User: How does the starting minibinder sit on its target, a pyocin activator PrtN family protein from Burkholderiaceae?
Target sequence: MVAYTVEFRPRRGTAVNTVFLLMAQFGARAVIPLEEVRREYFSHLELDKLSEKISRGDIPLPVVRAENSRKAARGVYVQDLADYIDTQRAAAVKERNQLCGAK
Starting design: SEFEELKNILKEMAEQLKEYIEENGLSKELIEKVKKIIDKLKKGDVKTEEEVKELFKKIVEIYKIAEKEAQ

Backbone model:
Amino acid sequence: MVAYTVEFRPRRGTAVNTVFLLMAQFGARAVIPLEEVRREYFSHLELDKLSEKISRGDIPLPVVRAENSRKAARGVYVQDLADYIDTQRAAAVKERNQLCGAK
Amino acid sequence: SEFEELKNILKEMAEQLKEYIEENGLSKELIEKVKKIIDKLKKGDVKTEEEVKELFKKIVEIYKIAEKEAQ
């Protein structure tokens, strides 16, 4: 009998993807205001600094505006935020595996 | 459009929730509730943002119940 298989499968968060979790966190909207994204995932950065890093490509997170105006809300598509988070997690896993494999 | 994209996201969320409930062997009542949500989204019966937000709240509520049952 292989009991560990049952434990491995029914973990919270493993059957639902990052988009599901982001929707539950931010509410039912496909575009999340950039300040909300900053507050929850980039709290170490002021909004101007986050914008700078995005503009120069250090943070590969597409940002959209509702209109061409300095007051236009900036937002992030939930799928794009999920892709960024998933990419960061995958990179961390790859680094760990390389360190383990180097041994 | 953003509205159509949101409906597609909700459909994907509901499908994932159904799988989560099935994988954890949870109640048939939860599965049937999720199936009804999936059916509404597939049939195009959801036409307003209020309807989408209502279904979203149901999806999240069912997920929270399922998490509790899985413990």

Expert: Structures and binding outcomes here are computed estimates, not measurements. The binder has three helices and uses the first and third. On helix 1, Leu6, Ile9 and Met13 cover a patch comprising the target's Phe20, Met23, Ala28, Arg29 and Ala30. The binder's Glu5 and Gln16 hydrogen-bond to target Gln79 and Asn17, respectively. From helix 3, Phe56 rests against target Met23, Gly27 and Ala28, while Ile59 and Tyr63 meet target Phe20.

User: Taking that design as the reference, would swapping it for the Q16A mutant improve binding?

Expert: No, Q16A is predicted to be a large setback. The binder's Gln16 lies against target Asn17 and hydrogen-bonds to it, backbone included. Alanine has neither the reach nor the amide for this, and the mutant has no reliable placement on the target. That polar link probably helps position helix 1.

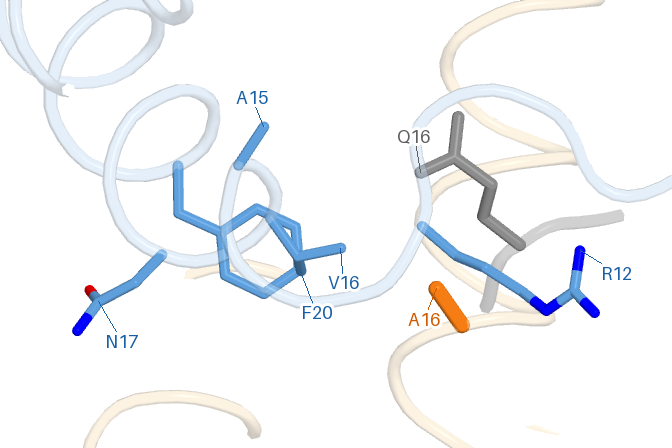
Q16A near target Val16, Asn17 and Phe20, with the old side chain gray, the new one orange and target residues blue. Here and below, any dashes link polar atoms that lie close in one sampled model; the text follows the consensus of the predictions, so the two can differ.

User: Is the binder improved by I59L?

Expert: It appears not; predicted binding worsens sharply. Ile59, on binder helix 3, presses against target Phe20, whereas with leucine no convincing complex emerges. Leucine is equally large but branches farther from the backbone, so the fit against this ring may depend on shape as well as hydrophobicity.

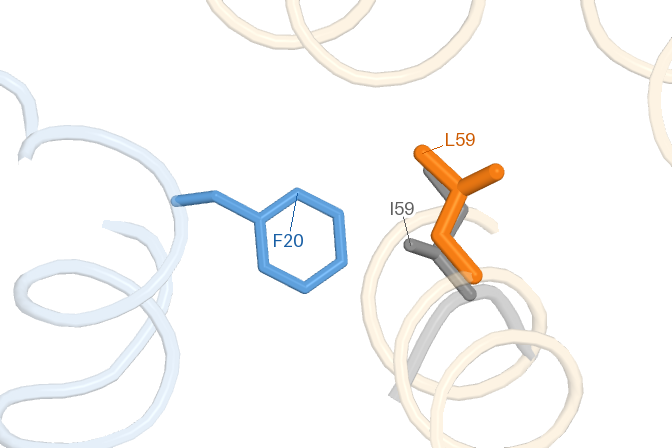
I59L beside target Phe20.

User: What's the binding outcome of E5I+S27A?

Expert: A predicted improvement, so E5I+S27A becomes the reference. Binder position 5 trades a hydrogen bond to target Gln79 for nonpolar contact with target Ala30. Position 27, in a binder loop, makes no lasting contact as serine or alanine. Extra hydrophobic coverage is a plausible explanation, but neither mutation is tested alone, so the credit stays with the pair.

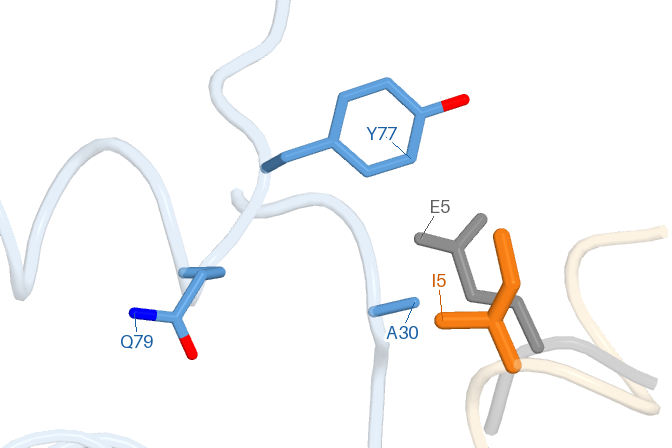
E5I with target Ala30, Tyr77 and Gln79.

User: Is E2S likely to hurt the interaction?

Expert: Yes, E2S is expected to weaken it. Glu2, at the start of binder helix 1, leans on target Val31, while serine only grazes target Ala30. The short side chain probably covers this edge less well. A hydrogen bond appears between binder Glu23 and target Thr14, apparently without making up the loss.

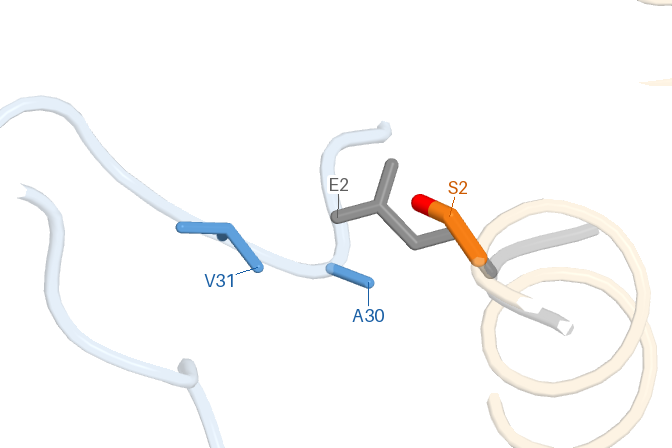
E2S next to target Ala30 and Val31.

User: Rank K53Q against the reference: which binds more strongly?

Expert: The K53Q mutant is predicted to be stronger, and is carried forward. Lys53, on binder helix 3, only brushes target Ala28, but glutamine hydrogen-bonds to that residue's backbone. Loops often leave backbone groups available, and a neutral amide seems well suited to pairing with this one.

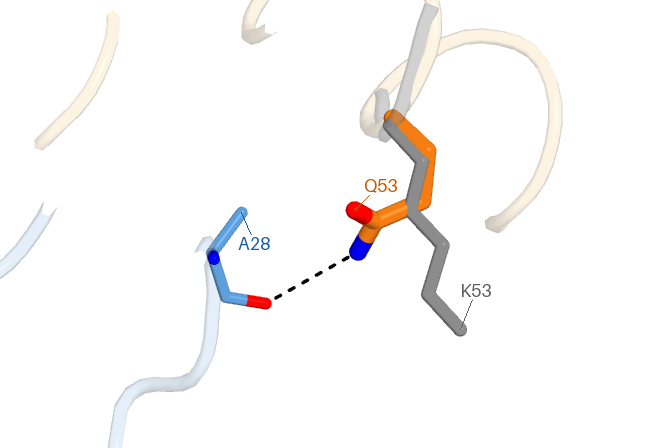
K53Q alongside target Ala28.

User: Summarise the binding consequence of E67A.

Expert: Greatly reduced binding is predicted for E67A. Neither glutamate nor alanine at this position, late in binder helix 3, keeps steady contact with the target, so the contacts do not explain the drop. An effect on the binder's own structure or charge balance is possible, but speculative.

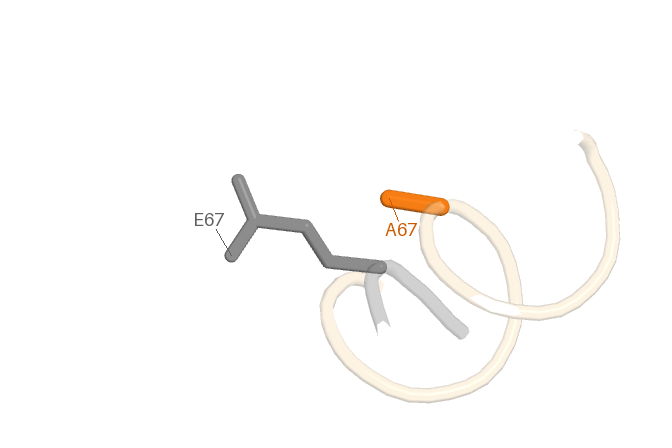
E67A, with no target residue near enough to be drawn.

User: Would replacing the reference with the F56I mutant be a step up?

Expert: Yes, F56I improves predicted binding and joins the reference. The binder's isoleucine keeps the ring's contacts with target Met23 and Ala28 but lets go of Gly27. Helix 1 adjusts too: binder Glu2 and Leu6 gain target Ala30, Leu6 leaves Ala28, and binder Ile5 reaches target Tyr77. The smaller side chain may let both helices settle more snugly.

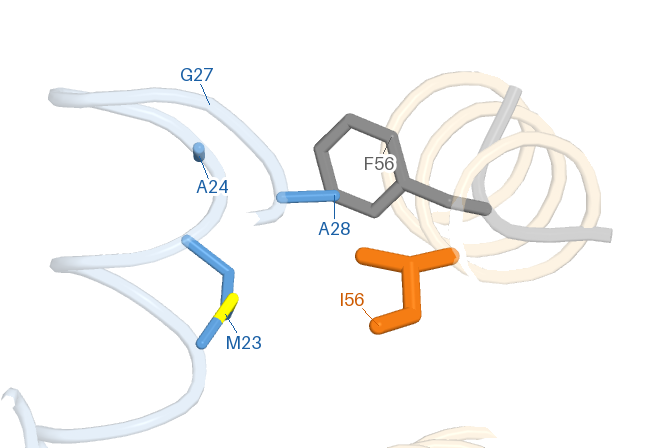
F56I among target Met23, Ala24, Gly27 and Ala28.

User: Does E23D make this a better binder?

Expert: It appears not; the prediction hardly changes with E23D, and the reference stays. At the end of binder helix 1, glutamate and aspartate both touch target Thr14. The charge and contact are preserved, which suggests that this edge tolerates a shorter side chain.

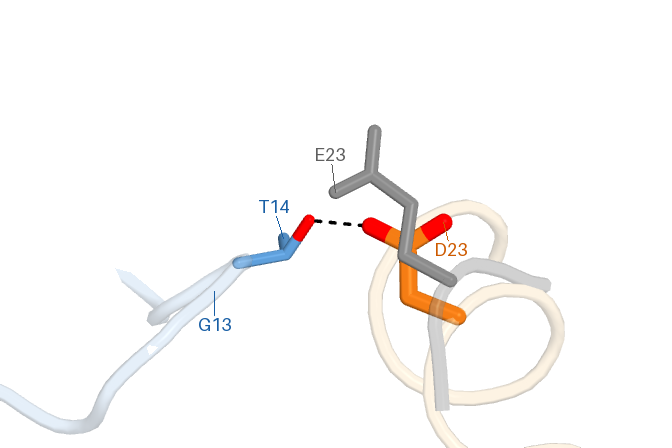
E23D near target Gly13 and Thr14.

User: What does I9M do to binding?

Expert: I9M brings a large predicted reduction. The binder's Ile9 sits against target Val19 and Met23; methionine keeps both and extends to target Val78. Elsewhere, binder Tyr20 gains target Ala15, while binder Ile5 loses target Tyr77. The longer, more flexible chain may disturb the seating of helix 1, so reaching more of the target need not help.

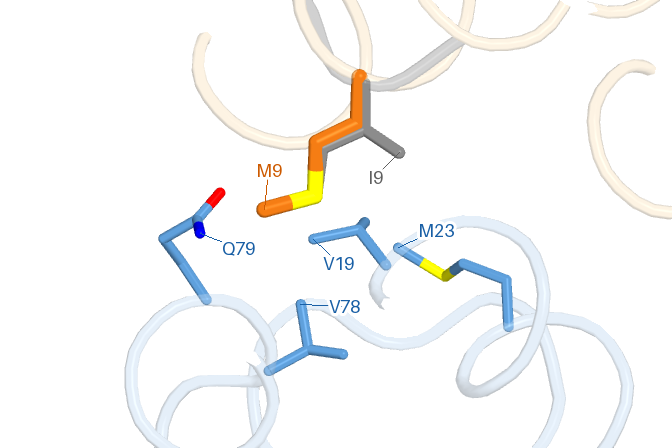
I9M with target Val19, Met23, Val78 and Gln79.

User: Is Y20L likely to harm the interaction?

Expert: No, with Y20L the predicted interaction stays about the same, so the reference is kept. The binder's Tyr20 now rests on Thr14 in a target loop, and leucine does likewise. Neither the aromatic ring nor its hydroxyl seems essential here.

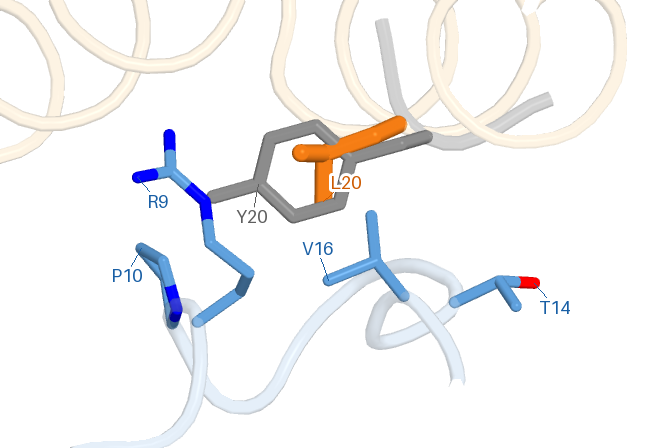
Y20L near target Arg9, Pro10, Thr14 and Val16.

User: Which binds more strongly, L6D or the reference?

Expert: The reference is predicted to beat L6D by a wide margin. Binder Leu6 nestles against target Met23, Arg29 and Ala30, and with aspartate the binder finds no dependable position. Burying a carboxylate on this largely nonpolar patch would be costly, and the nearby target arginine apparently offers no rescue.

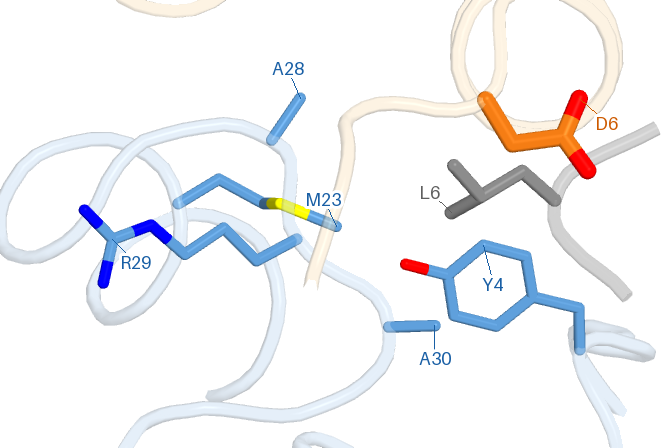
L6D among target Met23, Ala28, Arg29 and Ala30.

User: Sum up what Q16G means for binding.

Expert: Q16G gives much weaker predicted binding. In the reference, binder Gln16 hydrogen-bonds to the backbone of target Asn17 and lies against Asn17 and Phe20. Glycine holds no steady contact, and binder Ile9 also loses target Val19. Glycine can loosen a helix, but alanine fares badly here too, which points to the missing glutamine side chain.

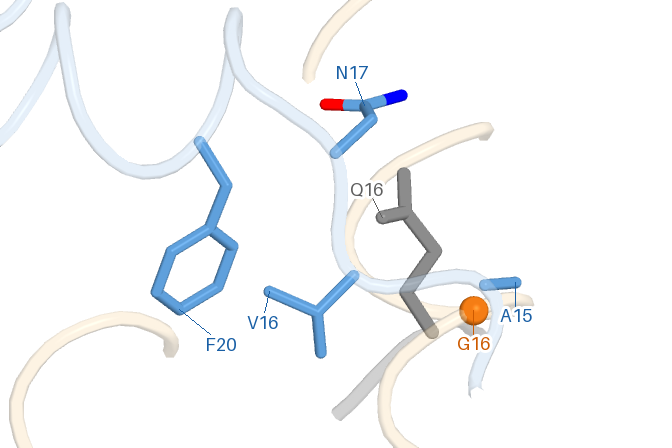
Q16G near target Val16, Asn17 and Phe20.

User: Would switching to the E32D mutant improve our hit?

Expert: No, E32D is predicted to be a lateral change and is not kept. Position 32 is on binder helix 2, where neither acid makes sustained contact with the target. A swap that conserves charge away from the interface probably disturbs little.

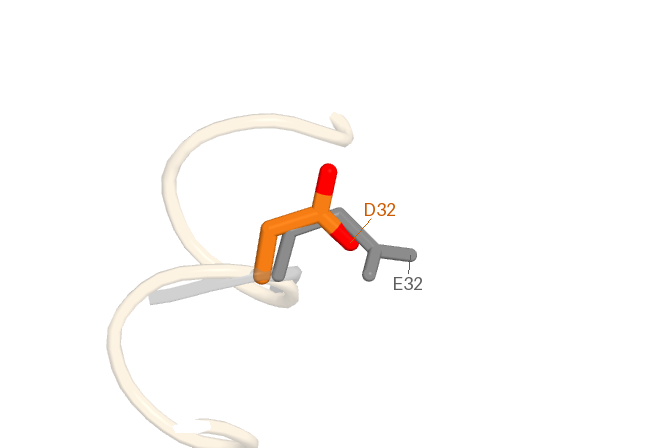
E32D, with no target residue within drawing range.

User: Is the binder improved by E2I+M13N?

Expert: It appears not; E2I+M13N is predicted to bind far worse. In the reference, binder Glu2 touches target Ala30, and binder Met13 spans target Phe20 and Met23. The double mutant has no trustworthy docked arrangement. Putting a short polar asparagine on that hydrophobic surface is a reasonable suspect, but its effect cannot be separated from that of E2I.

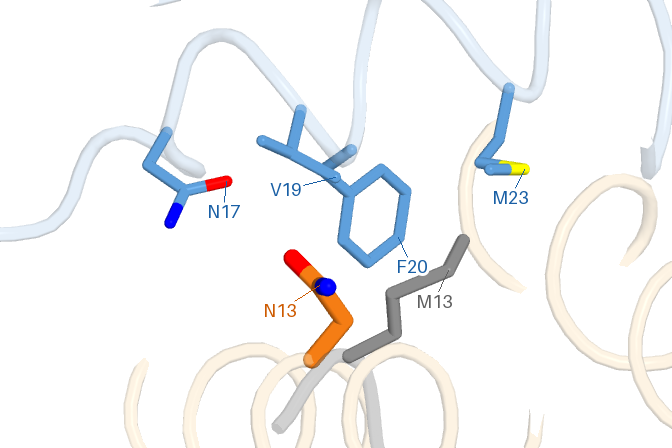
M13N, with the mutant overlaid on the earlier design's pose, near target Asn17, Val19, Phe20 and Met23.

User: How does binding turn out with Y63M?

Expert: A steep reduction is predicted for Y63M. Binder Tyr63 covers target Val16, Phe20 and Leu21, and methionine fails to keep Leu21. The binder also shifts on the target, and its Ile5 loses target Tyr77. A broad, rigid ring may brace helix 3 in a way that a flexible chain cannot.

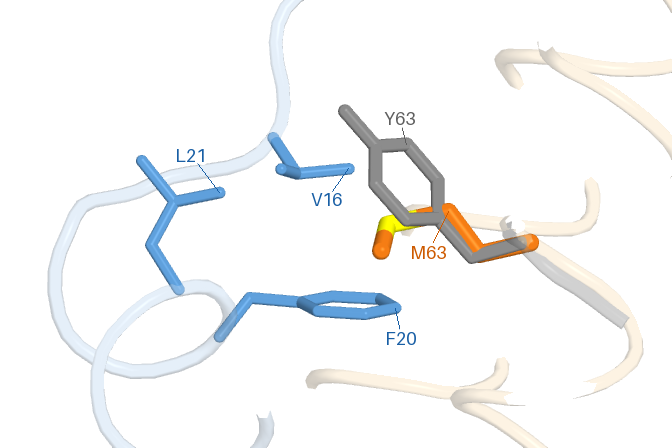
Y63M beside target Val16, Phe20 and Leu21.

User: Is Q16R likely to hurt binding?

Expert: Yes, Q16R is expected to hurt it badly. The binder's arginine lies against target Val16, giving up glutamine's backbone hydrogen bond to target Asn17 and its contacts with Asn17 and Phe20. Binder Ile9 again loses target Val19. Together with the alanine and glycine results, this suggests that the site needs glutamine's particular reach and geometry; being long and polar is not enough.

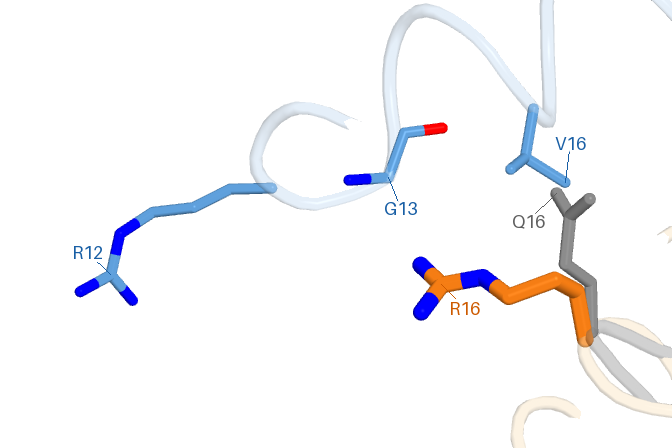
Q16R, with the old binder overlaid on the new pose, near target Arg12, Gly13 and Val16.

User: Rank V60S against the reference.

Expert: The reference is predicted to bind more strongly than V60S. Valine and serine at this spot on binder helix 3 both touch target Ala24, but in the mutant, binder Ile5 loses target Ala30 and Tyr77. A smaller, polar residue probably makes a poorer partner for the alanine's methyl group, with effects that carry over to helix 1.

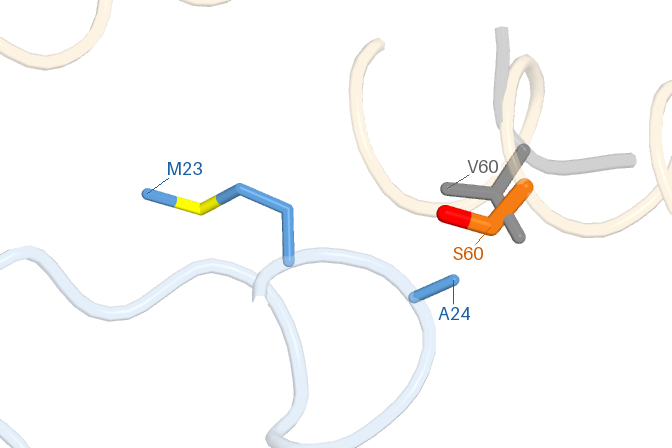
V60S next to target Met23 and Ala24.

User: Which design comes out best overall?

Expert: The one carrying E5I+S27A+K53Q+F56I, which is predicted to bind far better than the starting design and has a confidently modelled interface.
Final design: SEFEILKNILKEMAEQLKEYIEENGLAKELIEKVKKIIDKLKKGDVKTEEEVQELIKKIVEIYKIAEKEAQ

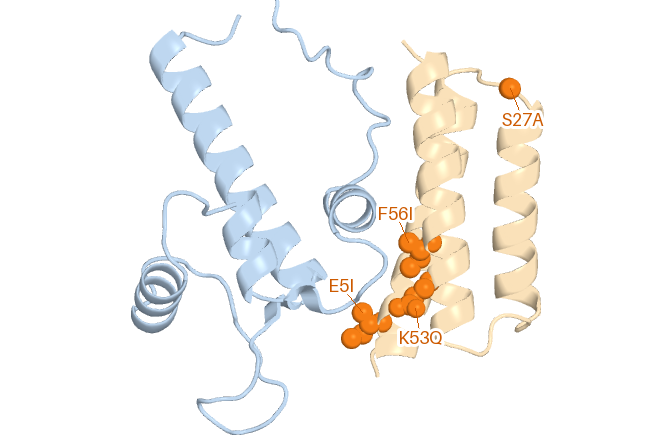
The whole final complex, with the target pale blue, the binder pale orange and side chains that differ from the start as orange spheres.

User: So what does this target want from a binder?

Expert: The predictions favor closely fitted nonpolar side chains over the target's helix from Val19 to Ala24 and the nearby loop through Ala30. On binder helix 1, that means Leu6 and Ile9, probably supported by Met13 and Ile5, though those two are only tested in paired mutations. On helix 3, they favor isoleucine at 56 and 59, valine at 60 and tyrosine's ring at 63.

They also favor glutamines flanking this patch: binder Gln16 bonding to the backbone of target Asn17, and binder Gln53 to that of target Ala28. Binder positions 20, 23 and 32 tolerate the substitutions tried.

The changes to avoid, by these predictions, are charged or small polar residues in the hydrophobic patch, replacing binder Gln16, and trimming binder Glu2 to serine or Glu67 to alanine, although the last remains unexplained. Even swaps that stay hydrophobic deserve caution, since I59L, I9M and Y63M all sharply lower predicted binding.